The binder covered a loop-rich surface of a type II toxin-antitoxin system PemK/MazF family toxin from Alphaproteobacteria, where a hydrophobic patch lay among several basic side chains.

Target sequence: MKRGAVVLAVVPGEYGKPRPAVVVQSNLFIPHHPSIIICPITSELQDTPISRLPVHSTKKNGLHLPSEIMIDKVIALHRKRIGPVIGALDEDTMLQLSRLLATFLGIAG

Starting 89-residue minibinder: SLAAFLARFKRRFEEGAPDLAYPGDPNYFELMGPGPPDPERVRLVFEFELKFLKSDDDDDEDGITPEDRAVMIALLEEALVYVRALLAQ

Target L8, V10, P18 and P84 formed the patch beneath binder helix 3, while acidic binder loop residues met target R19, K80 and R81. All structures and binding outcomes here were computed, not measured. Each design was built on and compared with the incumbent, the best design so far.

## Design 1: G24L, E49N, D62A

G24L, E49N and D62A left predicted binding about the same and were not kept. Binder A62 lost the aspartate's salt bridge to target R81 and backbone hydrogen bond to target Y15. Binder N49 kept target P18 but left G16, and L24 only grazed target K17. The contacts did not explain why these losses were tolerated.

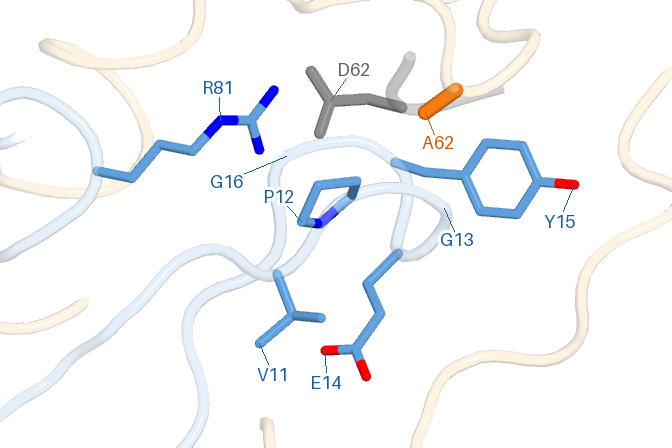
D62A near target Y15 and R81, with the old side chain gray, the new one orange and target residues blue. These views use one predicted model apiece and draw its polar contacts as dashes; the description keeps to bonds found in a majority of the models.

## Design 2: P26Y, F48W

With P26Y and F48W, the modelled interaction got weaker. Binder Y26 gained hydrogen bonds to target S43 and S67, but neighbouring binder N27 lost its bonds to S43. The bulkier W48 stayed on the hydrophobic patch but lost target L8. Either disturbance may have outweighed the gains.

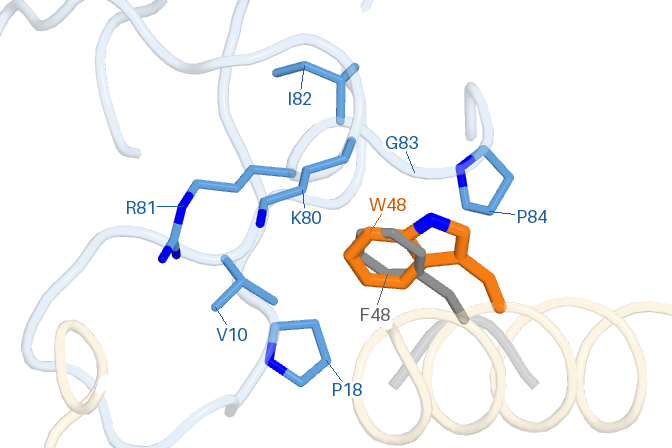
F48W among target V10, P18 and P84.

## Design 3: E49D, E61Y, M72A

The E49D, E61Y and M72A design was predicted to bind far more weakly. It could not be placed reliably, so its contacts were unknown. Previously, binder E49 had touched target G16 and P18, and E61 had paired with target R81, a salt bridge tyrosine cannot make. Binder M72 had no stable target contact but may have supported the fold.

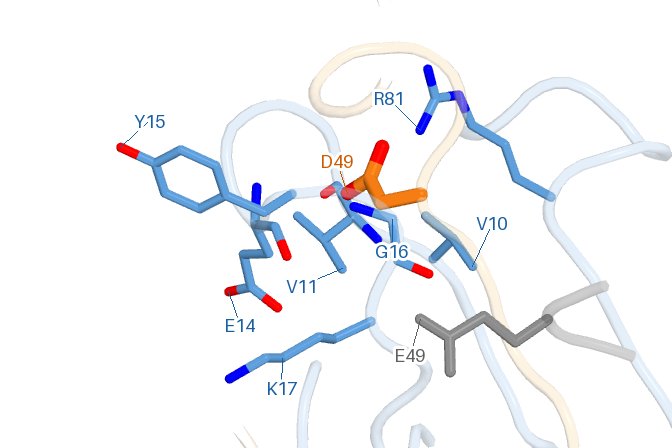
E49D, overlaid on the earlier pose, near target G16 and K17.

## Design 4: V45L, D62A

V45L with D62A weakened the modelled interaction. Binder position 45 switched from target L8 to P18, and A62 again gave up target R81. Since D62A had been tolerated in design 1, the larger leucine was a plausible cause, though it was not tested alone.

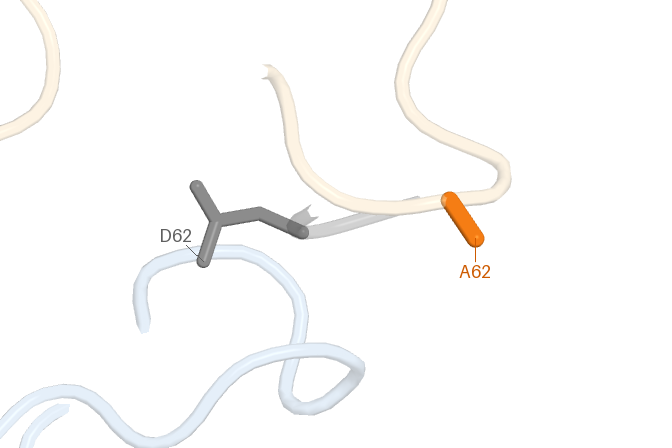
D62A, with the old binder overlaid on the new pose and no target residue close enough to draw.

## Design 5: D25E, F52Y

D25E and F52Y made the modelled interaction stronger, giving a new incumbent. Binder Y52 kept the ring against target V10, reached K80 and hydrogen-bonded to R81, suggesting that a hydroxyl suited this polar rim. The longer E25 retained the salt bridge to target R19 and bonded to T42, though it approached the like-charged target E44. Either substitution could have helped.

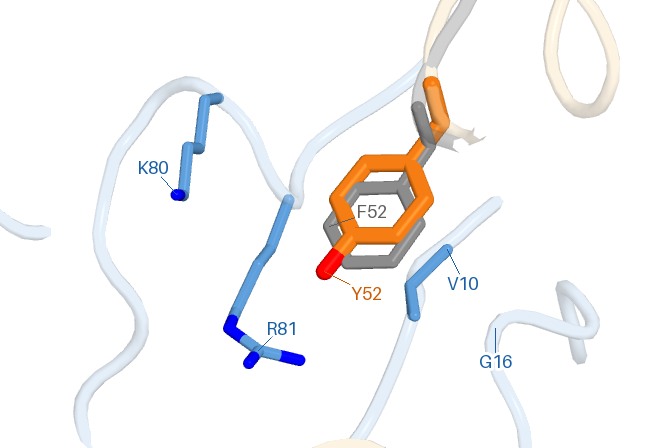
F52Y beside target V10, K80 and R81.

## Design 6: M32L, L44E, E49Y

Predicted binding weakened with M32L, L44E and E49Y. Binder E44 put a carboxylate against target P84, probably a poorer partner than leucine for that nonpolar ring. Binder Y49 kept target P18 and exchanged K17 for G16, while position 32 still only brushed target H64.

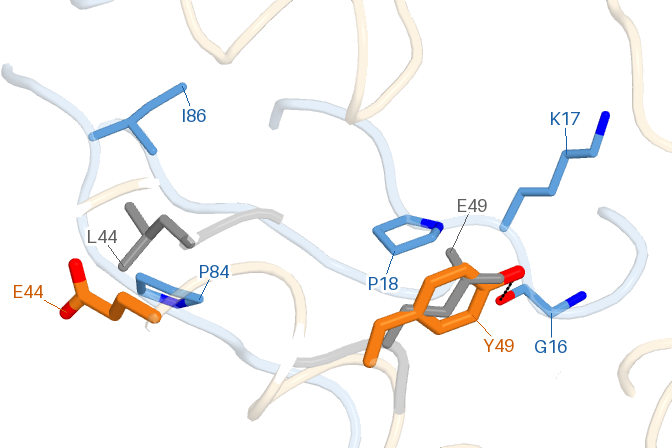
E49Y and L44E near target G16, P18 and P84.

## Design 7: L20E, M32L, R41N

Combining L20E, M32L and R41N gave a weaker modelled interaction. Binder R41 had hydrogen-bonded to the target G62 backbone and lain against H64 and I86; asparagine, presumably too short, only skimmed H64. Binder position 20 also lost its backbone bond to target K17, while position 32 stayed marginal.

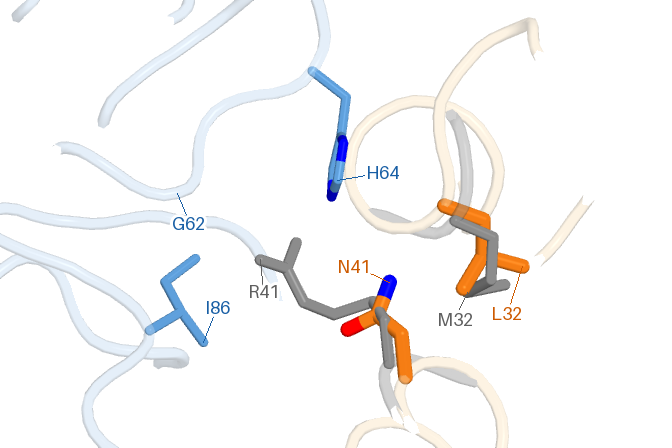
R41N and M32L by target G62, H64 and I86.

## Design 8: E15D, F29E, E49Y

The design carrying E15D, F29E and E49Y was predicted to bind more tightly and became the incumbent. Binder Y49 spanned target G16, K17 and P18, E29 lightly met target H64 and L65, and D15 made no lasting contact. New hydrogen bonds joined binder F13, G24 and E30 to target K17, R19 and S43 respectively, although binder E25 lost its salt bridge.

The broad tyrosine ring may have suited this target loop, but design 6 had shown that it did not guarantee a gain.

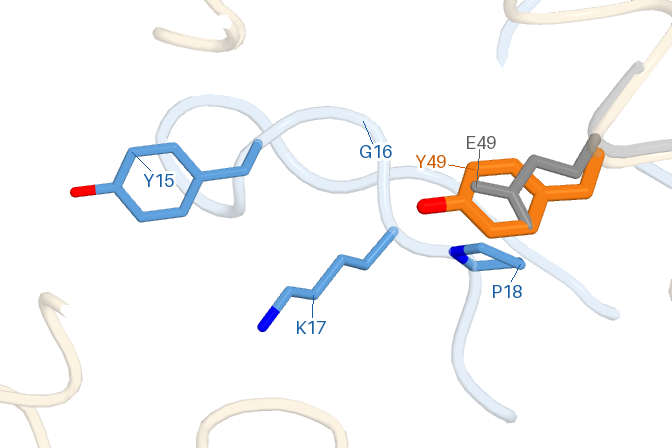
E49Y alongside target G16, K17 and P18.

## Design 9: G24L, P26Y

After G24L and P26Y, the modelled interaction was much weaker. Binder L24 touched target K17 but lost glycine's backbone bonds to target R19 and E44. Binder Y26 bonded to target E44, abandoning proline's seat on target E14, K17 and R19. Glycine permits unusual backbone angles and proline restricts them, so both may have shaped this loop.

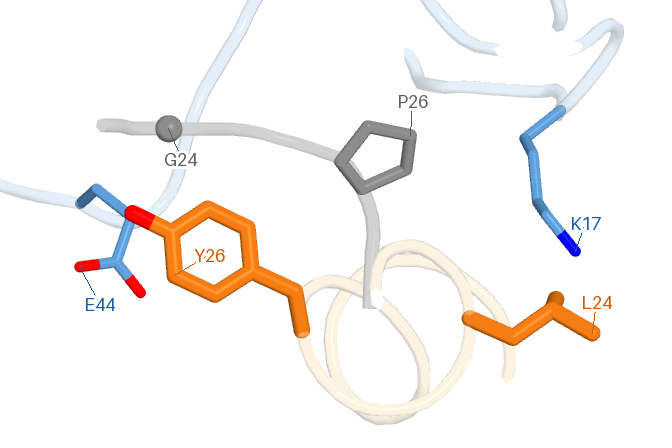
P26Y and G24L near target K17 and E44, with the old binder overlaid on the new pose.

## Design 10: G33Q, R41Y

G33Q plus R41Y was predicted to bind more weakly. Binder Y41 rested on target H64 and I86 but lacked arginine's hydrogen bonds to G62 and H64, suggesting that bulk alone was insufficient. Binder Q33 made no consistent contact.

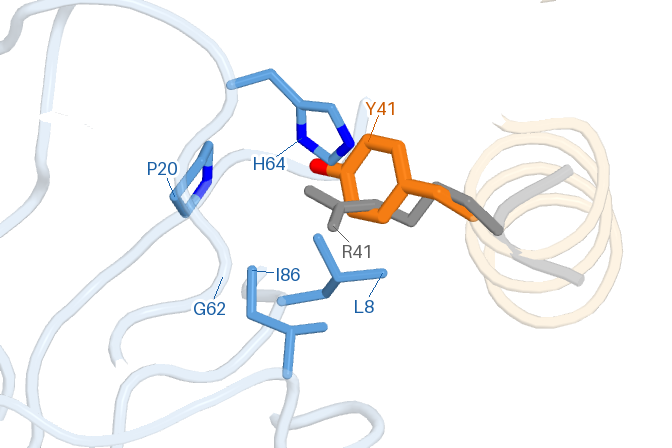
R41Y near target G62, H64 and I86.

## Design 11: E25T, P26W, G33Q

The modelled interaction weakened with E25T, P26W and G33Q. Of proline's partners, binder W26 kept only target K17, and the backbone bonds from binder F13 and G24 disappeared, again suggesting a disturbed loop. Binder T25 stayed peripheral, while Q33 now leaned on target H64.

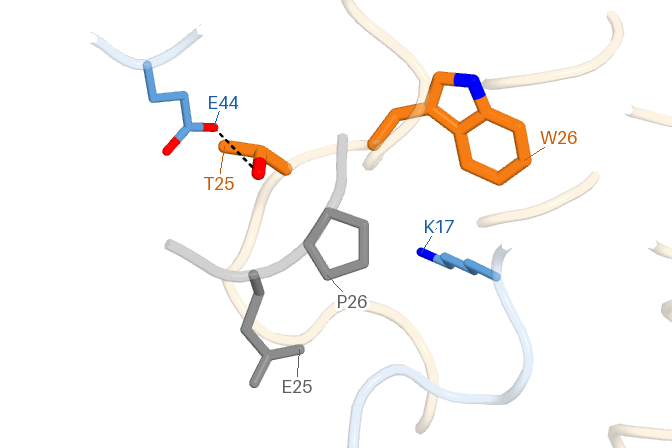
E25T and P26W near target K17 and E44, with the old binder overlaid on the new pose.

## Design 12: F13L, D59E

F13L and D59E led to weaker predicted binding. Binder position 13 lost its packing and backbone bond with target K17, and position 59 lost its salt bridge to target R81. Preserving hydrophobicity or charge had not preserved either contact.

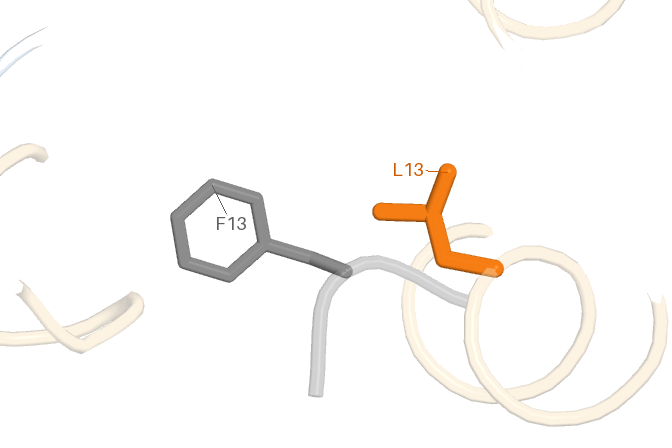
F13L, with the old binder overlaid on the new pose and no target residue in drawing range.

## Design 13: L20E, P36K

With L20E and P36K, the binder was predicted to bind more tightly, and both were carried forward. Neither loop position held a stable target contact before or after, so the contacts offered no explanation. L20E had also appeared in the weaker design 7, alongside R41N and on an earlier incumbent.

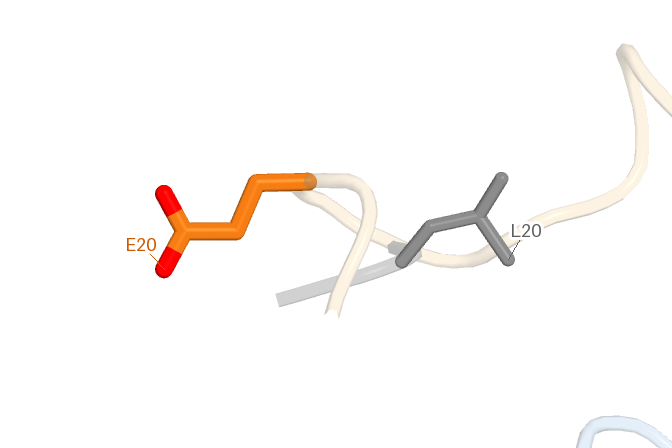
L20E, with the old binder overlaid on the new pose and no target residue near enough to show.

## Design 14: R41N, L44E

Together, R41N and L44E made the modelled interaction far weaker. Binder N41 still bonded to target H64 but lost G62 and I86, while E44 again set a charge against target P84. Changing adjacent turns of helix 3 may have loosened its hold, and the distant backbone bonds from binder F13 and G24 also vanished.

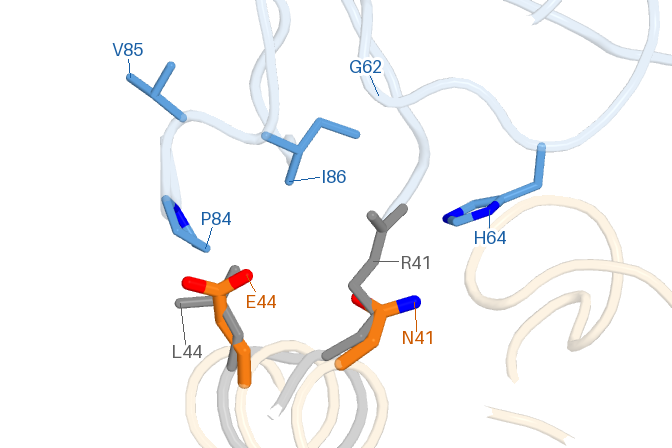
R41N and L44E facing target H64, P84 and I86.

## Design 15: L2P, D56N

The L2P and D56N design was predicted to bind more weakly. Binder N56 gained a hydrogen bond to target K80, but binder F13 and G24 lost their bonds to target K17 and R19. Proline at position 2, away from the interface, might have disturbed helix 1, which carried F13.

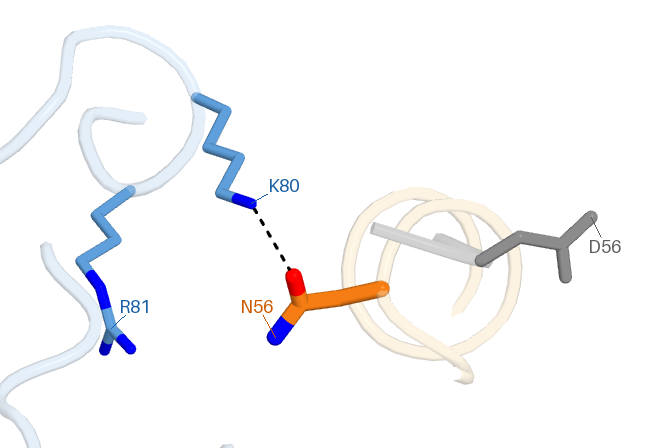
D56N near target K80 and R81, with the old binder overlaid on the new pose.

## Design 16: Y22A, Y28W, R41N

Y22A, Y28W and R41N weakened the modelled interaction. Removing the ring at binder position 22 cost its contact with target E14, and W28 found no regular partner. Binder N41 lost arginine's hydrogen bonds, consistent with a need for reach there.

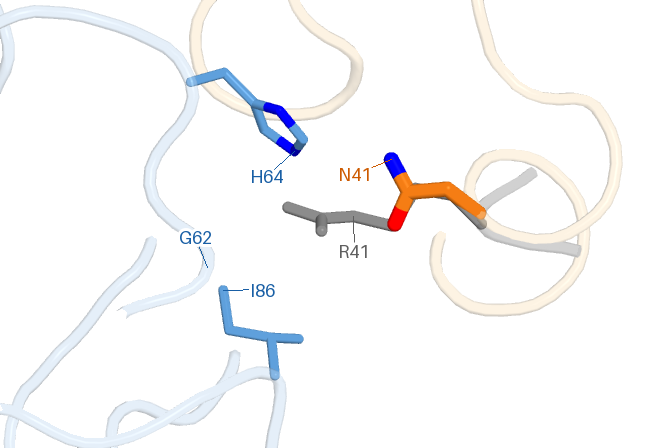
R41N beside target G62, H64 and I86.

## Design 17: P26V, E30R, I64M

Predicted binding was weaker with P26V, E30R and I64M. Binder R30 hydrogen-bonded to target T42 and S43 but brought a positive charge near target R19, a likely penalty. Binder V26 retained only target K17, while M64 touched target Y15 as isoleucine had.

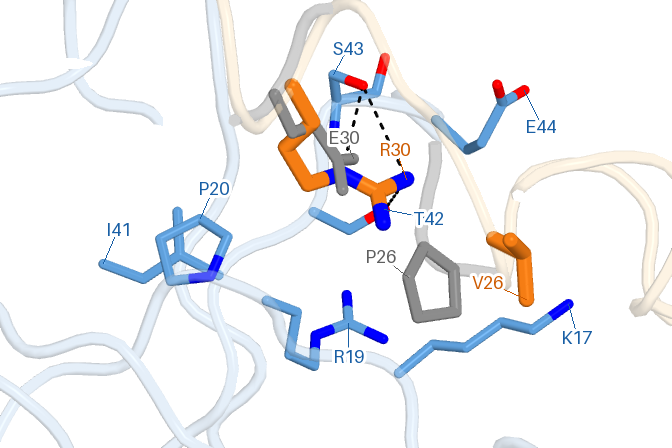
E30R and P26V near target K17, R19 and S43.

## Design 18: E30K, Y49A

For E30K with Y49A, the modelled interaction got weaker. Binder K30 formed a salt bridge with target E44 but surrendered glutamate's hydrogen bonds to target S43. The small A49 kept target P18 and lost K17. The new ion pair apparently did not compensate.

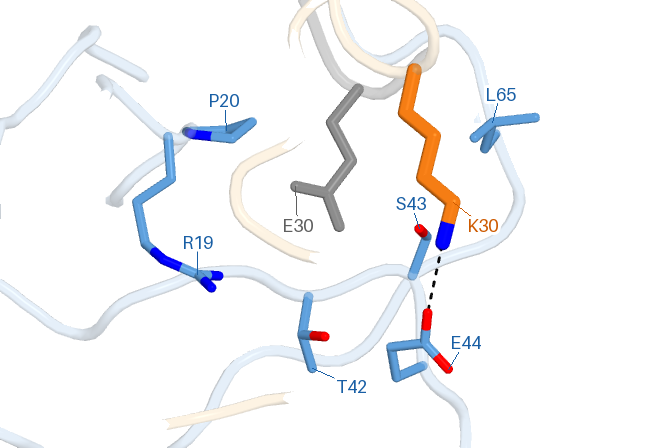
E30K near target S43, E44 and L65.

## What the predictions favored

Design 13 was the overall best and was predicted to bind far more tightly than the start, with a confidently modelled interface. It carried E15D, L20E, D25E, F29E, P36K, E49Y and F52Y.

Final sequence: SLAAFLARFKRRFEDGAPDEAYPGEPNYEELMGPGKPDPERVRLVFEFYLKYLKSDDDDDEDGITPEDRAVMIALLEEALVYVRALLAQ

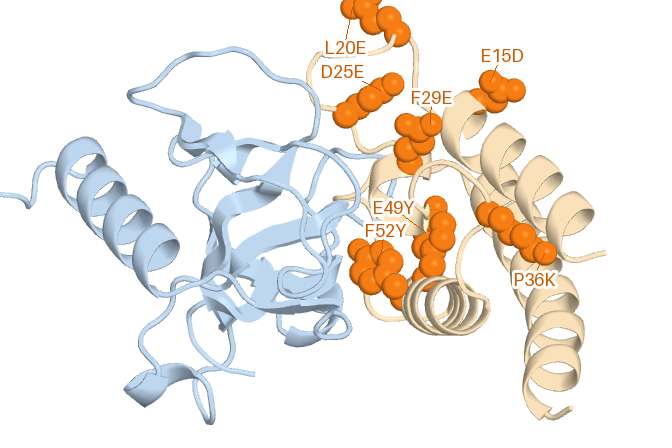
The final complex, with the target pale blue, the binder pale orange and side chains changed from the start as orange spheres.

Because substitutions always came in groups, preferences at single positions remained inferences. The predictions favored a hydrophobic face on binder helix 3, with L44, V45 and F48 covering target L8, V10, P18 and P84. Around it, they favored side chains combining packing with polarity: binder Y49 against target K17 and P18, Y52 bonding to target R81, and the long R41 reaching target G62 and H64.

Beyond that helix, the favored design kept aromatic F13 against target K17, G24 and P26 beside target R19, and N27 and E30 bonded to target S43. Acidic binder D57, E61 and D62 paired with target K80 and R81, although D62 was dispensable in one combination.

The predictions argued against combinations that replaced R41, put a charge at 44, enlarged 45 or 48, made 30 positive, or replaced P26. Many weaker designs also lost the backbone bonds from binder F13 and G24, even through distant substitutions, so the predictions favored keeping that loop-to-loop region intact.